Q: The target is a GrpB family protein from Actinomycetes.

Target sequence: MRRGVVDLAPASDAWARAFAGIHEVLAETAPPSVVAIEHIGSTSVPGLDAKPILDVGIAVHPGTPLASLDGWLTGLGMLLRGDATDVRPDRMYGYELEPMIRLANVHVVEAGSEDLRRYLAFRDHLRAHPADRDAYGALKHALAGRHPDDRLAYIDGKADFITTRRGD

Starting minibinder sequence: SNEEIRAEILRQWEEKKASIKATVKSKKSKAAMLLRATPEYFAAIARQLYREQGGNDEEEFLSTHRDGGGSDNF

Computed backbone of the complex, before any changes:
Amino acid sequence: MRRGVVDLAPASDAWARAFAGIHEVLAETAPPSVVAIEHIGSTSVPGLDAKPILDVGIAVHPGTPLASLDGWLTGLGMLLRGDATDVRPDRMYGYELEPMIRLANVHVVEAGSEDLRRYLAFRDHLRAHPADRDAYGALKHALAGRHPDDRLAYIDGKADFITTRRGD
Amino acid sequence: SNEEIRAEILRQWEEKKASIKATVKSKKSKAAMLLRATPEYFAAIARQLYREQGGNDEEEFLSTHRDGGGSDNF
């Protein structure tokens, strides 16, 4: 997916299967500081159309320096994409099949953090509420149609729906 | 049928994972190879879904799967 391009794929069982493949390897090789490995984001919600890129959340014991996972994740072939900041609180890695073909975004966060809670709360809400899942899918399609080349407008248009259902 | 093609892609992926588990002895090499097999499955299934929607333009397909940044898929 190119920067500034918004494109949704139909919901697919393949996303859960791909996550299961990633999870198996990560769980087998994880350092002791890792306490959970979660499928998050839209591909974690059955029946929801999404951009075909997985989001994986890796939770570490509170106080663990997030960069301490670099050796593990880059050793598996992932690429560091950004440090945690006040605006983006997770440490993020990308996992790519070929240059520029992203399979997954991998988010390292602290267990018990508000960031992790927000990721899980929205996922769990949509999993439990098919009407909201379908409404969110429709919203995403409308935003993608309205802003096909404006990723920031797409993200911005989703914000209210997400925050009102995430329990902020 | 489209369902049969998708099922065959899945079978090939599972067979590749089983082969890696059976033949690769180094734990580090096995983990890296097993992880690598997942993008191969994902790329194959993504191409099939694109064709099912009527797509026939490889460059268009690649542009939808190029890196678009981190957190916009929630």
């Amino acid at each position: 997916m190119r920067r500034g391009v918004v494109d949704l794929a139909p919901a697919s069982d393949a996303w859960a299967r791909a996550f299961a493949g990633i999870h198996e390897v990560l769980a087998e090789t994880a350092p002791p500081s890792v306490v959970a490995i979660e499928h998050i984001g839209s591909t974690s919600v059955p029946g929801l159309d999404a951009k075909p890129i997985l989001d994986v959340g890796i939770a570490v014991h509170p106080g663990t320096p997030l960069a301490s996972l670099d050796g593990w994740l880059t050793g598996l072939g992932m690429l560091l994409r950004g440090d945690a900041t006040d605006v983006r609180p997770d440490r993020m890695y990308g996992y790519e099949l070929e240059p520029m073909i992203r399979l997954a975004n991998v988010h390292v966060v602290e267990a018990g953090s508000e960031d992790l809670r927000r990721y899980l709360a929205f996922r769990d809400h949509l999993r439990a509420h098919p009407a909201d899942r379908d409404a969110y899918g429709a919203l995403k399609h409308a935003l993608a149609g309205r802003h096909p080349d404006d990723r920031l407008a797409y993200i911005d248009g989703k914000a209210d729906f997400i925050t009102t259902r995430r329990g902020d | 049928s489209n369902e049969e093609i998708r099922a065959e892609i899945l079978r090939q992926w599972e067979e590749k994972k089983a082969s890696i588990k059976a033949t690769v002895k180094s734990k580090k090499s096995k983990a890296a190879m097993l992880l690598r097999a997942t993008p191969e499955y994902f790329a194959a299934i993504a191409r099939q879904l694109y064709r099912e929607q009527g797509g026939n333009d490889e460059e268009e397909f690649l542009s939808t799967h190029r890196d678009g940044g981190g957190s916009d898929n929630f």

A: Every structure and binding outcome here is predicted by modelling, not measured.

Q: What does Ala32Phe/Arg66Pro do to the binder?

A: It is expected to hurt badly. Ala32 originally grazes target Leu76, and Arg66 sits near the like-charged target Arg2. The variant cannot be placed reliably, so its contacts are unknown. Proline may disrupt the binder's third helix, or phenylalanine may crowd the interface at its second.

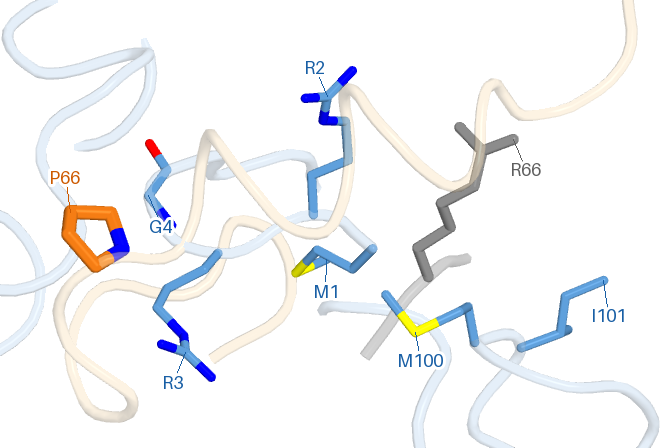
Arg66Pro is overlaid on the earlier pose near target Arg2 and Ile101, with the old side chain gray, the new one orange and target residues blue. The close-ups each come from a single predicted structure, whose polar contacts are dashed; some don't hold up in repeat predictions, and the text doesn't count them.

Q: How does Arg36Met/Asn73Phe compare with the start?

A: The predicted effect is strongly negative. In the starting binder, Arg36 hydrogen-bonds through its backbone to target Tyr95, while Asn73, in the tail loop, bonds to target Ser42 and the backbone of Lys51 and Ile53. No dependable pose emerges. Phenylalanine cannot replace asparagine's side-chain hydrogen bonds, which may contribute.

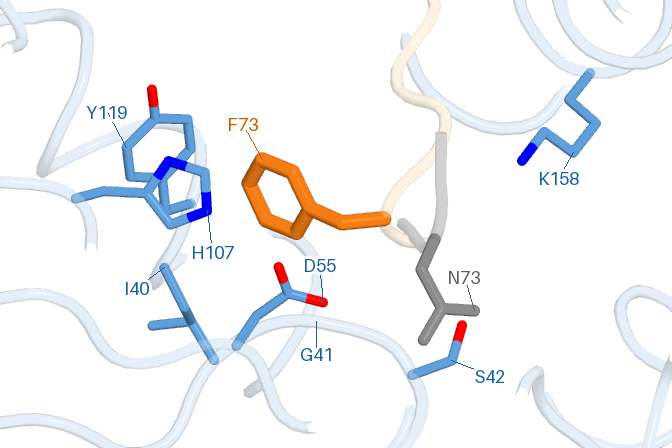
Asn73Phe is shown with target Ser42, Asp55 and Tyr119.

Q: What about Leu49Lys/Asp67Glu/Phe74Gly?

A: This variant is expected to hurt. Leu49 and Asp67 only brush target Ser12 and Met100, respectively, but the terminal Phe74 rests against target Ile40, Gly41, Asp55, His107 and Tyr119. Glycine removes that ring and adds flexibility, a plausible cost, though the new binding mode is uncertain.

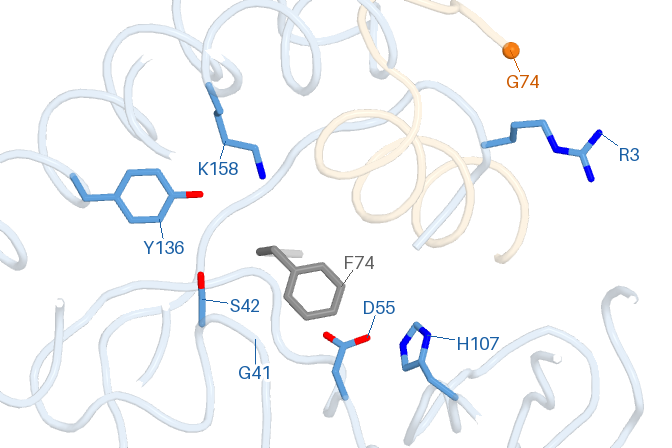
Phe74Gly is overlaid on the earlier pose beside target Gly41, Asp55 and His107.

Q: And Ala31Gly/Leu49Tyr/Arg66Gln?

A: A large negative effect is predicted, with no trustworthy pose. Ala31 and Leu49 touch the target only lightly and Arg66 faces a like charge, so the old contacts do not explain it. Glycine might destabilize the binder's second helix.

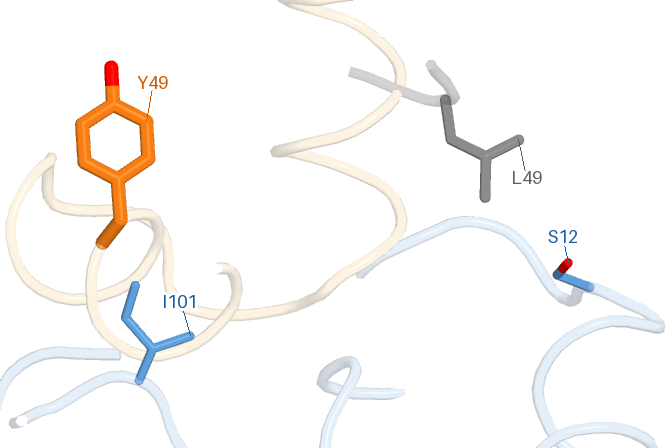
Leu49Tyr is overlaid on the earlier pose with target Ser12 and Ile101.

Q: How does Leu35Val/Asp67Phe/Gly69Asp fare?

A: Its predicted effect is negative. Leu35, on the second helix, fits against a hydrophobic patch of target Ile22, Val25, Leu76 and Tyr95, while the two loop residues make only glancing contact. Valine is shorter and less suited to helices, so it may fill the patch poorly, but there is no reliable structure to check.

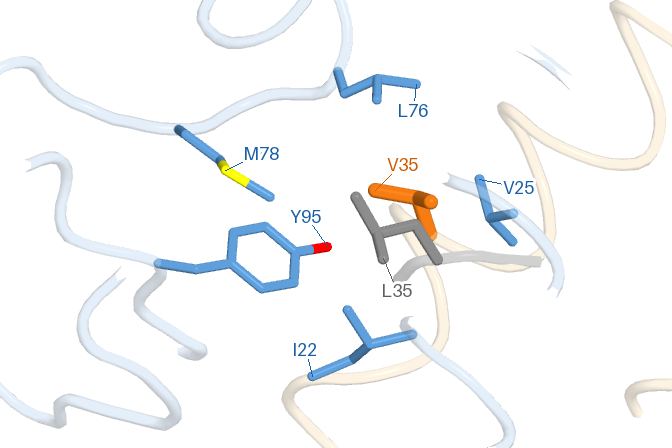
Leu35Val is overlaid on the earlier pose among target Ile22, Val25, Leu76 and Tyr95.

Q: What happens with Pro39Phe/Arg66Tyr/Phe74Arg?

A: It is expected to help greatly, and becomes the running best. On the second helix, Phe39 keeps proline's contacts with target Tyr95, Leu97 and Leu103 and also reaches Ile22 and Ala104. Tyr66 has no stable partner but removes the positive charge beside target Arg2. Arg74 retains packing against target Tyr119, gives up the ring's other contacts and approaches the like-charged target Arg166. Fuller hydrophobic packing and relief of repulsion at 66 may outweigh that cost, though no mutation is isolated.

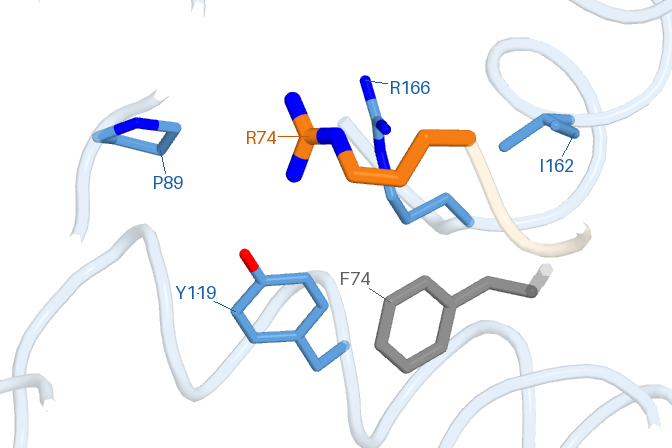
Phe74Arg is shown near target Tyr119 and Arg166, with the old binder overlaid on the new pose.

Q: On that design, what does His65Trp/Tyr66His/Asp72Phe do?

A: The predicted effect is neutral, so it is not kept. His65 only skims target Ile53, whereas Trp65 lies against target Pro52, Ile53, Ile101 and Leu103 and hydrogen-bonds to the target backbone. His66 also meets target Ile101. However, Phe72 forfeits aspartate's salt bridges to target Lys140 and Lys158, so gains and losses may cancel.

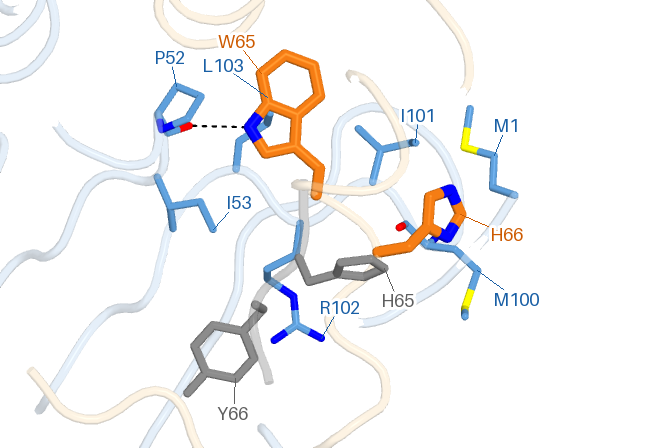
His65Trp/Tyr66His is shown with target Pro52, Ile53, Ile101 and Leu103.

Q: What about Lys21Val/Phe39Pro?

A: This pair is expected to hurt severely, and yields no credible pose. Valine cannot form the salt bridge from Lys21, on the first helix, to target Glu24, and proline removes the ring that reaches target Ile22 and Ala104. Either loss could be responsible.

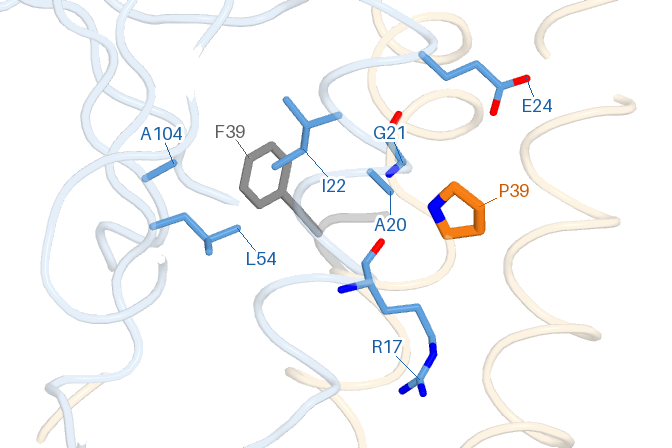
Phe39Pro is overlaid on the earlier pose near target Ile22, Leu54 and Ala104.

Q: And Phe39Met/Arg74Tyr?

A: Little change is predicted, and the running best stands. Met39 touches the same target residues as Phe39, suggesting that hydrophobic bulk matters more there than aromaticity. Tyr74 replaces the like-charge pairing with target Arg166 by a hydrogen bond and adds packing against target Phe122 and Ile162. The contacts do not explain why this brings no gain.

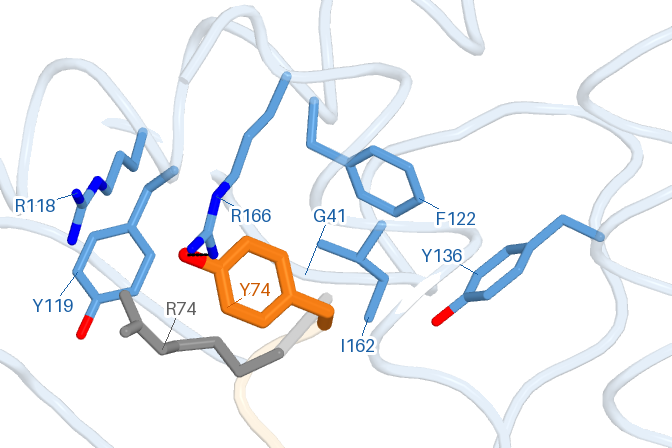
Arg74Tyr is shown with target Tyr119, Phe122, Ile162 and Arg166.

Q: What does Ala46Phe/Tyr50His do?

A: It is expected neither to help nor to hurt, and is set aside. On the second helix, Phe46 keeps alanine's contact with target Pro52 and adds Ala9 and Trp15. His50, a turn along, loses tyrosine's contacts with target Asp7, Ala9 and Pro52, so one ring may simply compensate for the other.

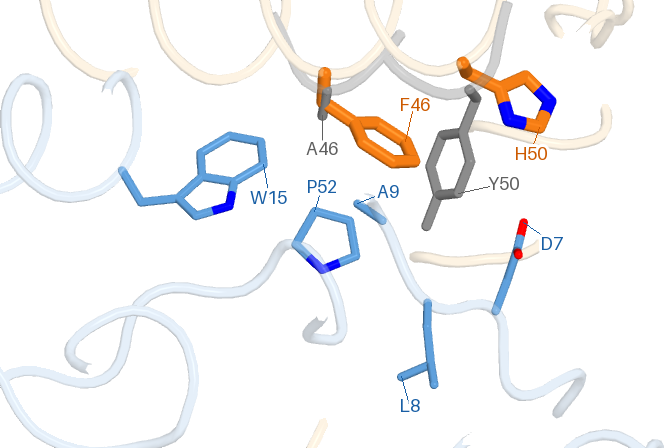
Ala46Phe/Tyr50His is shown beside target Asp7, Ala9, Trp15 and Pro52.

Q: How does His65Phe/Ser71Asp fare?

A: The predicted effect is positive, making this the running best. Where histidine hardly reaches the target, Phe65 nestles against target Pro52, Ile53, Ile101, Arg102 and Leu103, a largely hydrophobic surface suited to a nonpolar ring. In the tail, Asp71 replaces serine's faint contacts with salt bridges to target Lys140 and Lys158 and a hydrogen bond to Tyr154. Either mutation or both may supply the gain, which comes despite binder Tyr50 losing target Asp7 and Pro52.

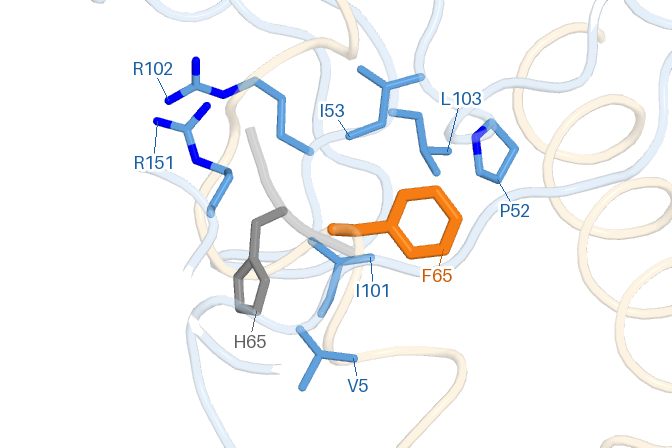
His65Phe is shown among target Pro52, Ile53, Ile101, Arg102 and Leu103.

Q: From there, what about Arg36Lys/Leu49Val/Glu60Leu?

A: Predicted binding is about the same, so nothing carries forward. Lys36 still leans on target Leu97 but lacks arginine's hydrogen bond to its backbone. The shorter Val49 keeps target Pro10 and loses Trp15, while position 60 remains peripheral. The lost contacts appear dispensable in this combination.

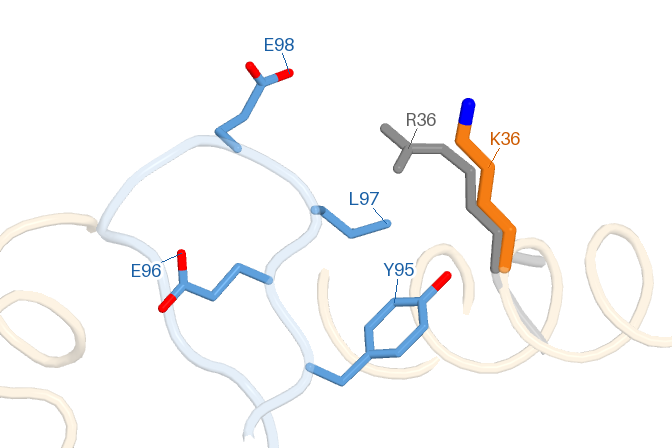
Arg36Lys is shown beside target Tyr95, Glu96, Leu97 and Glu98.

Q: What comes of Thr38Ser/Glu40Trp/Asp67Asn?

A: The expected effect is neutral, leaving the running best in place. Ser38 keeps target Gly21 but loses Ala18, Trp40 touches target Leu97 less than glutamate does, and Asn67 gives up a salt bridge to target Arg151. Why these losses cost so little is unclear from the contacts.

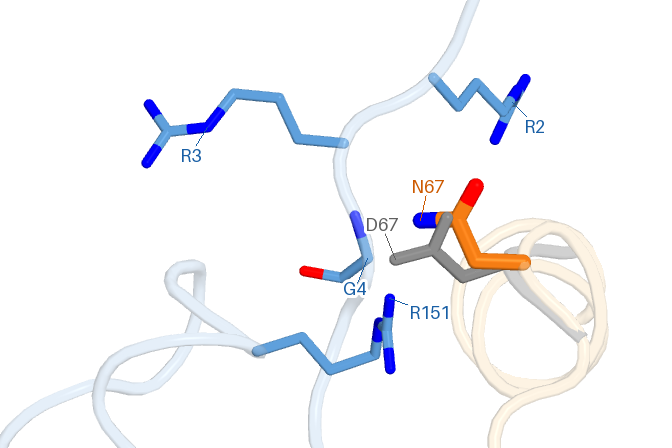
Asp67Asn is shown with target Arg3 and Arg151.

Q: And Ala32Val/Gln53Ile?

A: No real change is predicted, and the pair is not adopted. At opposite ends of the second helix, position 32 still meets target Leu76 and position 53 still meets target Pro10. The more hydrophobic side chains find no new partners.

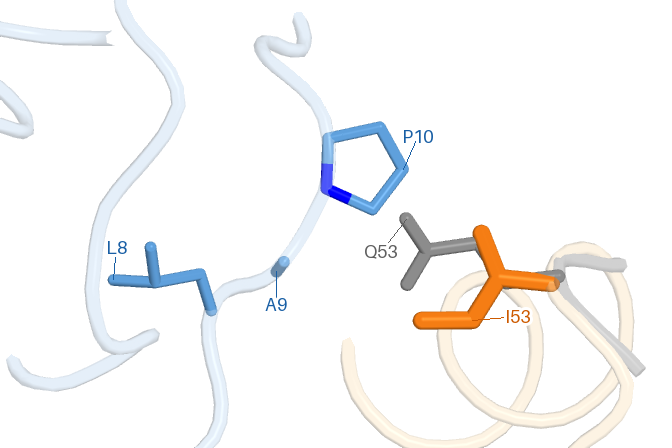
Gln53Ile is shown near target Leu8, Ala9 and Pro10.

Q: What does Phe42Ser/Ala46Leu/Asp71Trp do?

A: It is expected to hurt. Phe42, midway along the second helix, sits among target Trp15, Ala18, Pro52, Ile53, Leu54 and Leu103, whereas serine merely grazes Ala18. Trp71 trades the salt bridges to target Lys140 and Lys158 for packing against Arg88. Leu46 adds contact with target Trp15, apparently too little to offset the lost ring, the lost charge or both.

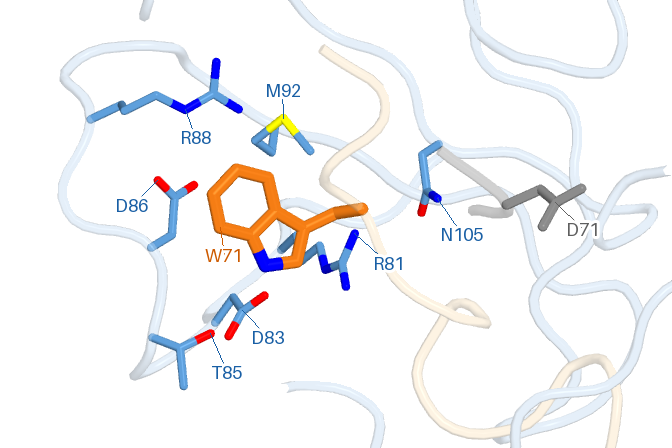
Asp71Trp is shown near target Arg81 and Arg88, with the old binder overlaid on the new pose.

Q: How about Leu10Phe/Lys21Leu/Glu40Arg?

A: Its predicted effect is neutral, and the running best holds. Positions 10 and 40 keep their packing against target Arg17 and Leu97, respectively. Leu21 loses the salt bridge to target Glu24 without evident cost, hinting that proline is the larger problem in Lys21Val/Phe39Pro.

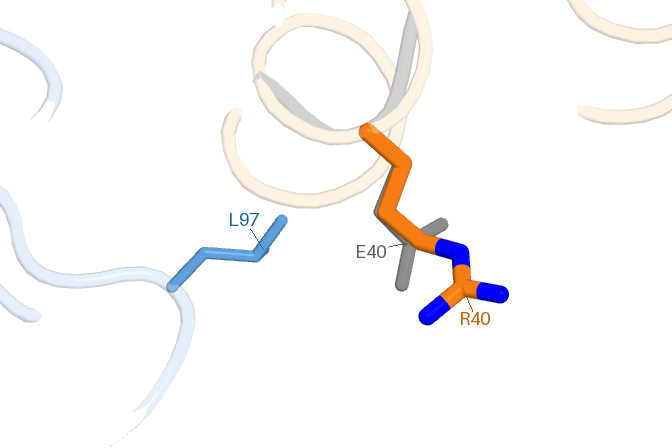
Glu40Arg is shown beside target Leu97.

Q: Which design is best overall?

A: The one carrying Pro39Phe/His65Phe/Arg66Tyr/Ser71Asp/Phe74Arg, which is predicted to bind far better than the start, with a confidently modelled interface.

Final sequence: SNEEIRAEILRQWEEKKASIKATVKSKKSKAAMLLRATFEYFAAIARQLYREQGGNDEEEFLSTFYDGGGDDNR

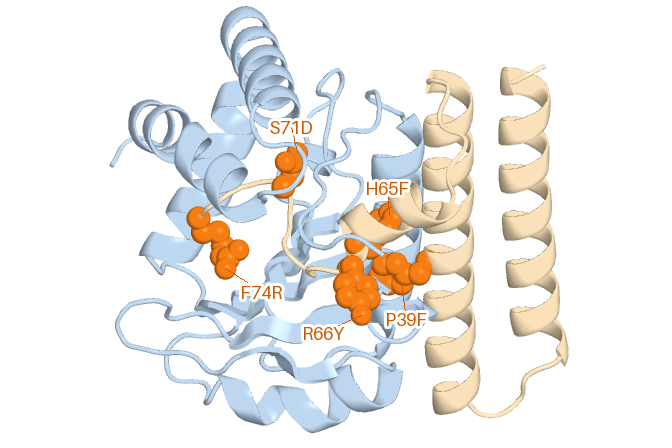
The final complex shows the target in pale blue and the binder in pale orange, with side chains that differ from the start as orange spheres.

Q: What does this target want from a binder?

A: The predictions favor large hydrophobic side chains along the binder's second helix: Leu35 against target Ile22, Leu76 and Tyr95, phenylalanine or methionine at 39 reaching target Ile22, Leu103 and Ala104, and Phe42 against target Trp15 and Pro52. On the third helix, Phe65 extends this surface to target Ile101. In the tail they favor an acidic residue, such as Asp71, facing target Lys140 and Lys158.

They disfavor variants that shrink Leu35 or Phe42, put proline at 39 or 66, introduce glycine at 31 or 74, or replace Asp71 or Asn73 with a bulky ring. Binder positions 10, 40 and 53 tolerate the substitutions tried, without gain. Because every variant combines mutations, each single-position preference remains an inference.